A nanobody against the YdaS antitoxin

An asparagine at the end of a helix, with a tryptophan one turn before it and another immediately after, marked the site on YdaS, the antitoxin of the YdaST toxin-antitoxin system. The binder was a nanobody, and each mutant was compared with the reference, the best design up to that point. All structures and outcomes were computed, from models assessed at the interface, and none was measured. Residues are numbered sequentially along each chain, without an antibody numbering scheme.

Target sequence: MTLCDQLLKTADMFCAATGMSRARVSTIVLSGGLRIDHIEAGGDIRTKSFERAMQWFSDNWPDEASWPDGVARPAKALKLEAAE

Starting nanobody: QVQLVESGGGLVQAEGSLRLSCLVSGDIDDVFWEGWYRQAPGKQREFVARIDYNGGPVYADSVRGRFTISKDNSKKTLYLQMGSLQPEDTAVYYCRLQDGRSYWGQGTQVTVSS

Predicted complex (target, then binder):
Amino acid sequence: MTLCDQLLKTADMFCAATGMSRARVSTIVLSGGLRIDHIEAGGDIRTKSFERAMQWFSDNWPDEASWPDGVARPAKALKLEAAE
Amino acid sequence: QVQLVESGGGLVQAEGSLRLSCLVSGDIDDVFWEGWYRQAPGKQREFVARIDYNGGPVYADSVRGRFTISKDNSKKTLYLQMGSLQPEDTAVYYCRLQDGRSYWGQGTQVTVSS
């Protein structure tokens, strides 16, 4: 599974679990509402952008929802509770 | 800054009802999902219910049909209506909100006597 395939699968499962639109997630995670669509259409993603996106999904994933099979899940940030 | 304050806990007899409230204060722009968790003494914190981005509820199997999650955006309040309570529901209940950061309330004690 390519990095682009992993991102697409993860984003689609996040949208299904939360009800958020792909465009909204793309805006938050990749700084552009069409970025996920462009990747699906054959566009590329930089490795660091992929790593930041996967970290964001891991940190914001609903606890009871399944994480995508075959996609490595980054460890959640150590701040599990708001400290600010 | 954002604060979550739970209320409505207490002592209730089995088969009784309680309504928990979670007042959200501060500037919150875009809530991805929000919900309730609980922790009984000596156990891990467990999921109870959440509301997704579109307002759709999701429940743990153990509470489905007995609990109802809802929110009132005008009052910035998340609710958990708890019915048919059993001693196994005894726990500290926490509200949680996810908007890119994870926020937790201080917890409210629910005790169900047999």

In the starting model, that asparagine, N60, was met by the nanobody's F32 and W33 from CDR1 and by Q98 and G100 from CDR3. CDR2 lay along the target's A17 to M20. Salt bridges joined the nanobody's D30, R50 and R96 to the target's R24, E64 and D63, respectively.

1. Changing D to N at position 52, in CDR2, increased predicted affinity. The aspartate had rested against the target's T18. Asparagine kept that contact and added a hydrogen bond to the backbone of A17, although the nanobody's N54 lost its bond to the target's G19. An amide can donate a hydrogen bond where a carboxylate cannot, which probably suited the exposed carbonyls at this helix end. The mutant became the reference.

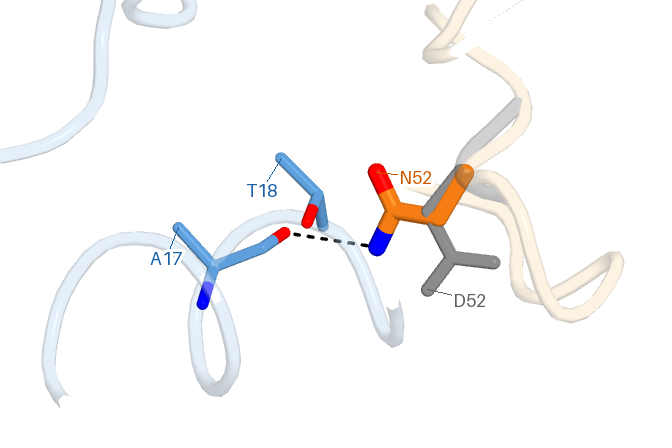
D to N at position 52 beside the target's A17 and T18, with the old side chain gray, the new one orange and target residues blue. Dashes in these pictures mark polar contacts in a single prediction; a bond that most other predictions lack is treated as absent in the text.

2. R to Y at position 101, in CDR3, was predicted to be damaging. Arginine had only grazed the target's N60, L80 and A83, and tyrosine made equally faint contact with N60 and K79. These contacts did not explain the loss, and the arginine was kept.

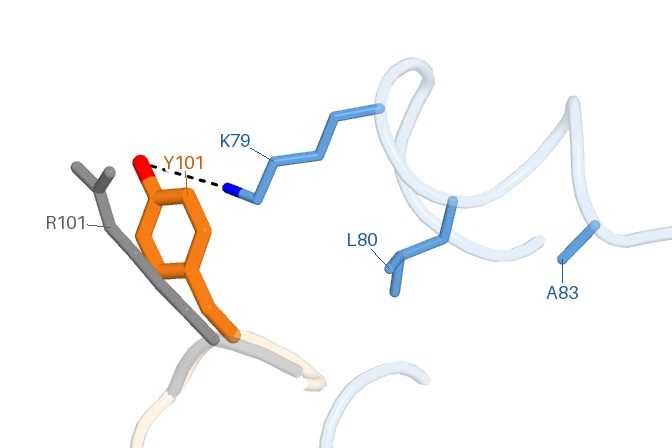
R to Y at position 101, with the target's K79, L80 and A83.

3. With D to V at position 30, in CDR1, predicted affinity decreased. The aspartate had formed a salt bridge with the target's R24, which valine scarcely reached. A small hydrocarbon side chain offers nothing to a positive charge, so the missing ion pair was the likely cause.

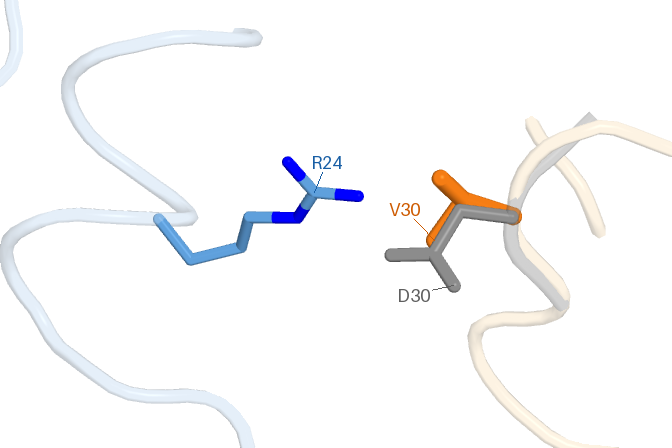
D to V at position 30, with the target's R24.

4. G to P at position 100, in CDR3, was predicted to be severely damaging. The glycine backbone had been hydrogen-bonded to the target's N60, and the mutant could not be placed on the target with confidence. Proline lacks a backbone NH and restricts the chain's conformation, either of which could have disturbed this close approach.

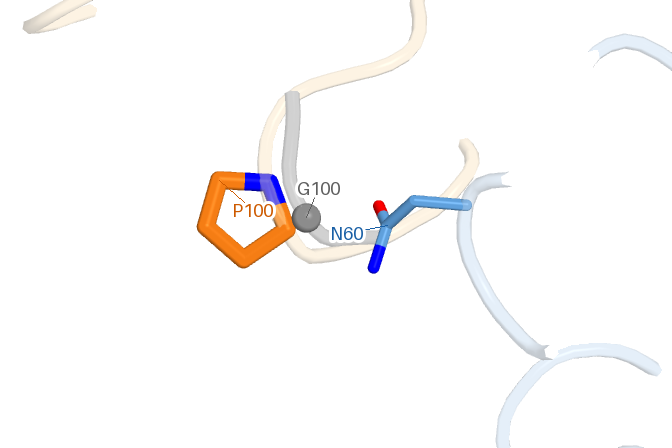
G to P at position 100, with the target's N60.

5. Two changes together, F to L at position 32 and R to V at position 101, decreased predicted affinity. Phenylalanine had nestled against the target's M20, I28, W56 and N60, and leucine retained all but I28. Valine exchanged the arginine's glancing contacts for packing against the target's L80. Leucine may have filled the largely hydrophobic patch less well, but the loss could not be assigned to either change.

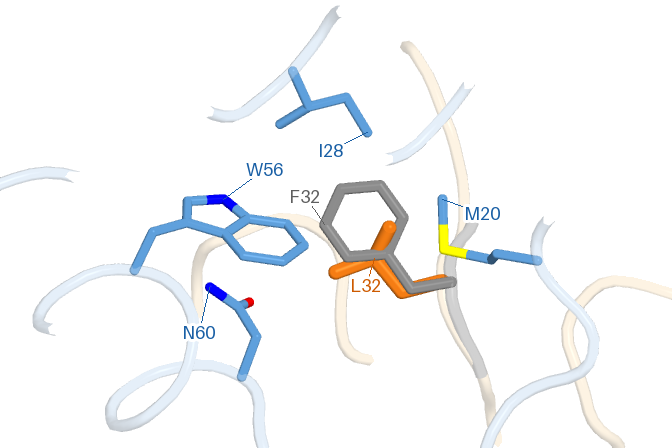
F to L at position 32, with the target's M20, I28, W56 and N60.

6. Combining F to K at position 32 with Y to N at position 53 sharply decreased predicted affinity. No reliable complex was obtained. In the reference, both aromatic residues touched the target's M20, and Y53 also covered G19 and made a backbone-to-backbone hydrogen bond with T18. Replacing two rings with charged and polar groups plausibly left this nonpolar surface without a partner, though their separate effects were unknown.

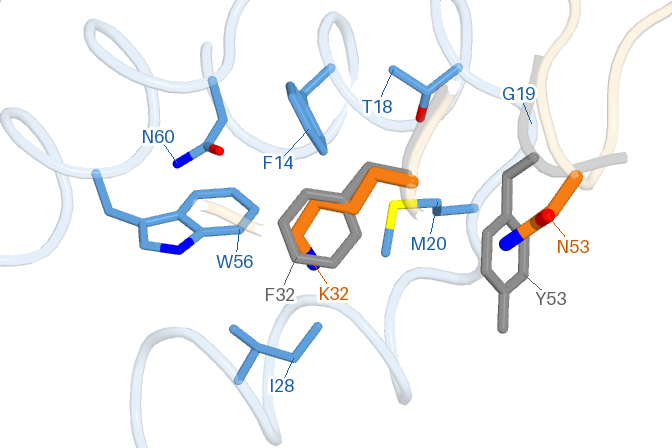
F to K at position 32 and Y to N at position 53, laid onto the earlier design's pose, with the target's F14, T18, G19, M20, I28, W56 and N60.

7. F to I at position 32, paired with W to Y at position 33, was predicted to be advantageous. Isoleucine gave up the target's I28 but kept M20, W56 and N60 and gained F14 and T18. Like the tryptophan, tyrosine lay against the target's P62 and hydrogen-bonded to the N60 backbone, and it added a bond to the backbone of W61. Branching near the backbone may have fitted isoleucine to the patch, while the hydroxyl may have been well placed for the main chain. Neither could be credited alone, and both were carried into the new reference.

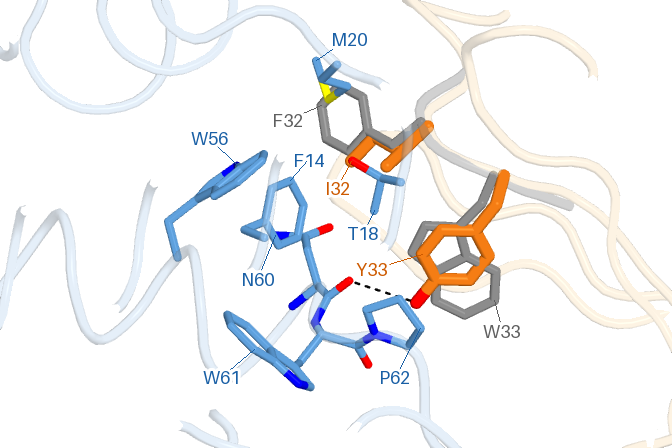
F to I at position 32 and W to Y at position 33, with the target's F14, T18, M20, W56, N60, W61 and P62.

8. Predicted affinity decreased steeply with G to A at position 100. The backbone hydrogen bond to the target's N60 disappeared, leaving only a marginal contact. Since alanine adds just a methyl group, the result suggested either very little room or a loop conformation that favored glycine.

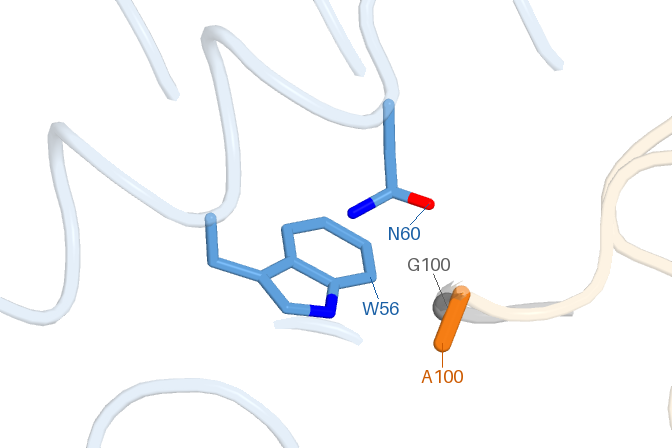
G to A at position 100, with the target's W56 and N60.

9. R to Q at position 50, in CDR2, was predicted to be highly damaging. Arginine had tied together two stretches of the target, hydrogen-bonding to the A17 backbone while lying against P62 and forming a salt bridge with E64. The mutant had no dependable pose. Glutamine, shorter and neutral, presumably could not span these partners or complement the acidic loop.

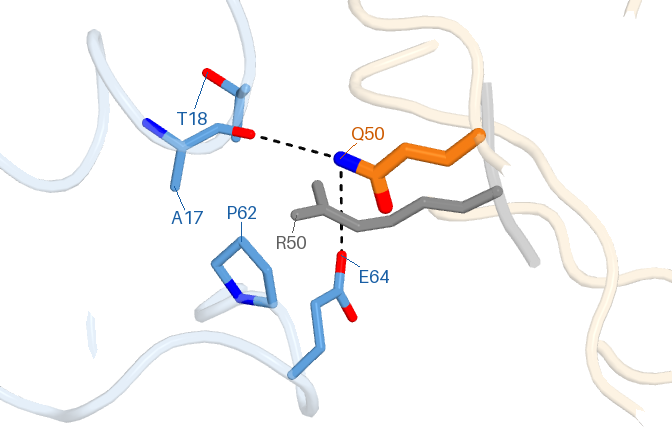
R to Q at position 50, with the target's A17, T18, P62 and E64.

10. Changing G to R at position 100 brought a large decrease in predicted affinity. The modelled placement was too uncertain for new contacts to be read. A long, charged side chain was probably hard to accommodate where the glycine backbone had met the target's N60.

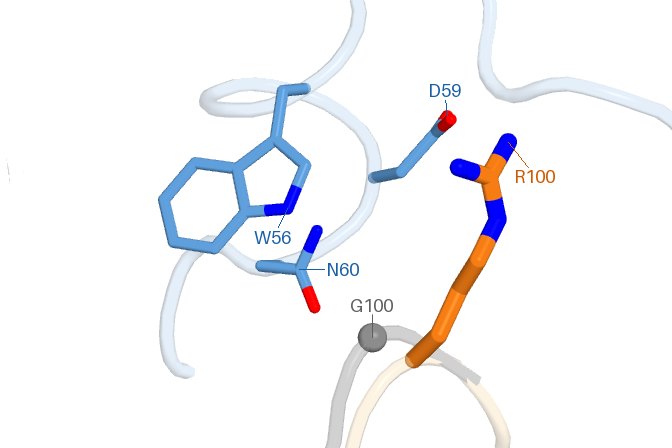
G to R at position 100, with the target's W56, D59 and N60.

11. N to G at position 52 was predicted to be very damaging. It removed the side chain that had bonded to the target's A17 backbone and leaned on T18, and no confident binding geometry emerged. Glycine may also have loosened CDR2. Across the three residues tried here, the predictions suggested that a side chain was needed and that a hydrogen-bond donor served best.

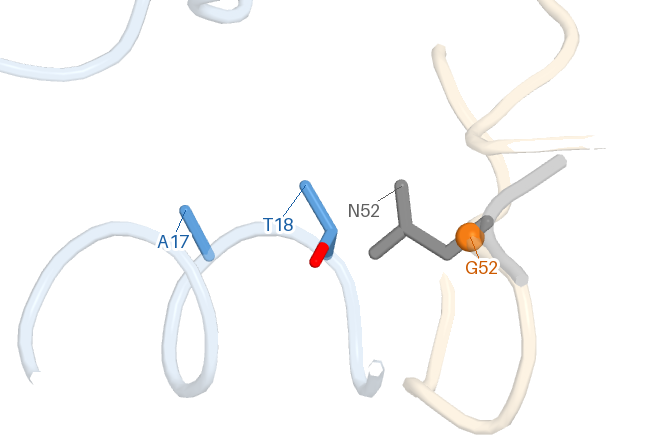
N to G at position 52, with the target's A17 and T18.

12. With G to F at position 100, predicted affinity decreased greatly. A model with the glycine backbone bonded to the target's N60 gave way to one with no trustworthy pose. Although the target's W56 was nearby, a ring appeared no easier to house than the arginine had been.

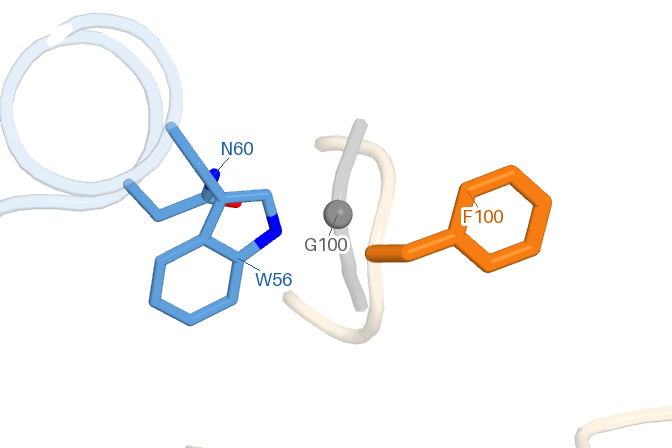
G to F at position 100, with the target's W56 and N60.

13. D to G at position 99 and Y to A at position 103, both in CDR3, were together predicted to be strongly damaging. Position 99 only brushed the target's N60 before and after, and position 103 had no consistent target contact in either form. Elsewhere, the nanobody's Y53 even gained a hydrogen bond and packing with the target's R24. The contacts thus left the loss unexplained, although one or both original residues may have supported the shape of CDR3.

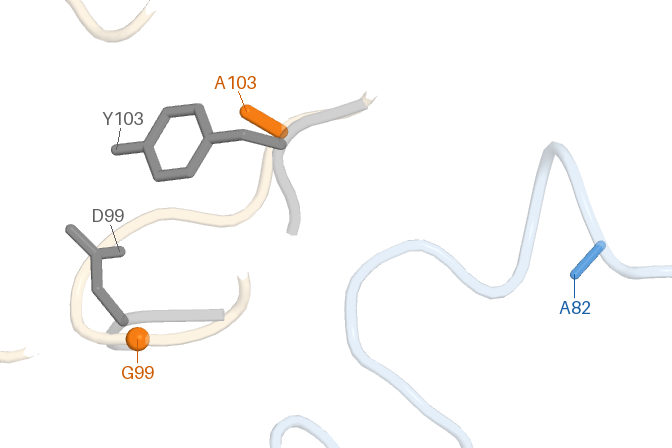
Y to A at position 103 and D to G at position 99, with the target's A82.

14. A mutant carrying R to Y at position 50 and N to Y at position 54 showed a large decrease in predicted affinity. Its position on the target was unresolved. The arginine had engaged the target's A17, P62 and E64, and the asparagine had sat against G19. Given the glutamine result, losing the arginine may have been enough, so little could be concluded about position 54.

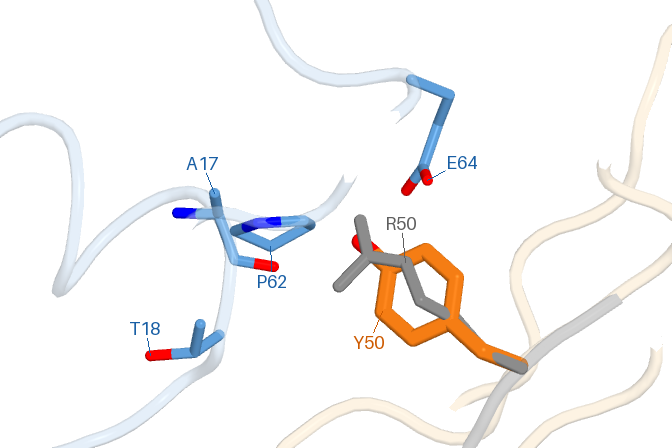
R to Y at position 50, laid onto the earlier design's pose, with the target's A17, T18, P62 and E64.

15. S to T at position 102, in CDR3, was predicted to be tolerated, with essentially unchanged affinity. Serine had skimmed the target's K79, whereas threonine skimmed D59 and A82, and the nanobody's Y33 picked up a contact with the target's T18. A conservative change at the rim apparently mattered little, and the reference kept its serine.

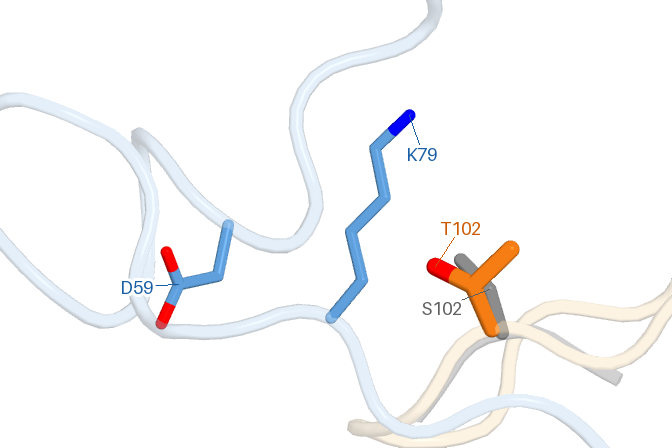
S to T at position 102, with the target's D59 and K79.

16. G to S at position 100, together with Y to W at position 103, decreased predicted affinity. Serine preserved the backbone bond to the target's N60 and added a hydrogen bond to W56. Tryptophan reached the target's A82, where tyrosine had made no lasting contact. The loss was milder than with the other replacements of G100, perhaps because a small, hydrogen-bonding side chain partly paid for its intrusion, but the tryptophan could also have contributed.

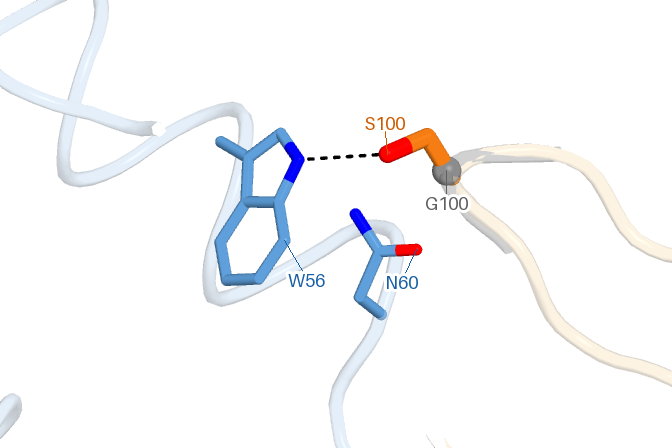
G to S at position 100, with the target's W56 and N60.

17. D to R at position 99, with R to K at position 101, was predicted to be severely damaging. Position 99 remained at the fringe of the target's N60. In this reference, R101 hydrogen-bonded to the backbone of the target's L80, and lysine lost that bond, merely grazing N60. Its shorter reach or the charge reversal at position 99 could have been responsible, and the two were not separated.

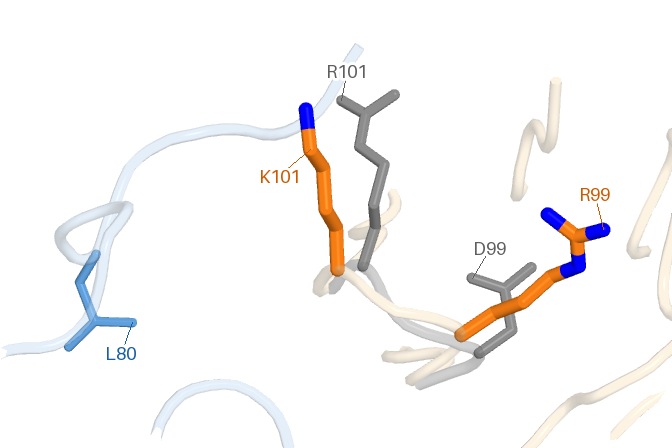
R to K at position 101 and D to R at position 99, with the target's L80.

The best design overall was mutant 7, which carried F to I at position 32, W to Y at position 33 and D to N at position 52. Its predicted affinity was far above that of the starting nanobody, although its interface was modelled with only moderate confidence.

Final nanobody: QVQLVESGGGLVQAEGSLRLSCLVSGDIDDVIYEGWYRQAPGKQREFVARINYNGGPVYADSVRGRFTISKDNSKKTLYLQMGSLQPEDTAVYYCRLQDGRSYWGQGTQVTVSS

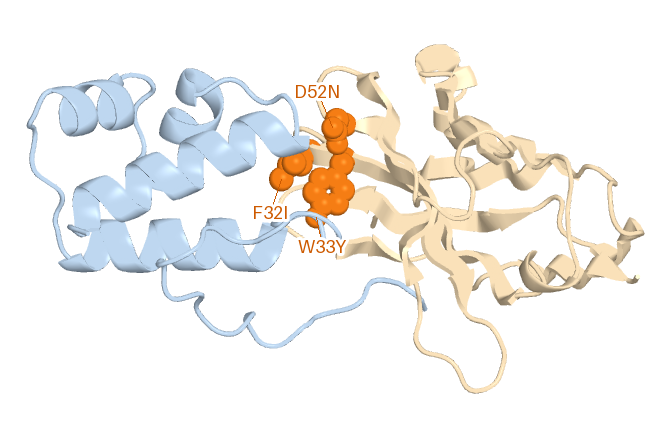
The whole final complex, with the target pale blue, the nanobody pale orange and side chains that differ from the start shown as orange spheres.

For this target, the predictions favored a binder that combined hydrophobic packing with hydrogen bonds to exposed backbone. The preferred CDR1 pair was isoleucine at position 32, against the target's F14, M20 and W56, and tyrosine at position 33, bonded to the backbone of N60 and W61. In CDR2, an amide at position 52 and an arginine at position 50 served the target's A17, with the arginine also pairing with E64, while Y53 covered the target's G19 and M20. An acid at position 30 suited the target's R24, and CDR3 fared best with glycine at position 100 against N60 and arginine at position 101. The nanobody's Y37 and R96 bonded to the target's D63, and its Q98 to D59 and N60, but these positions were never varied.

The predictions disfavored any of the tested replacements for G100, removal of the side chain at position 52, loss of the charge at position 30 or 50, and polar residues at positions 32 and 53 together. They also argued for caution at positions 99, 101 and 103, since every mutant altered there had lower predicted affinity, even though these residues made little contact with the target.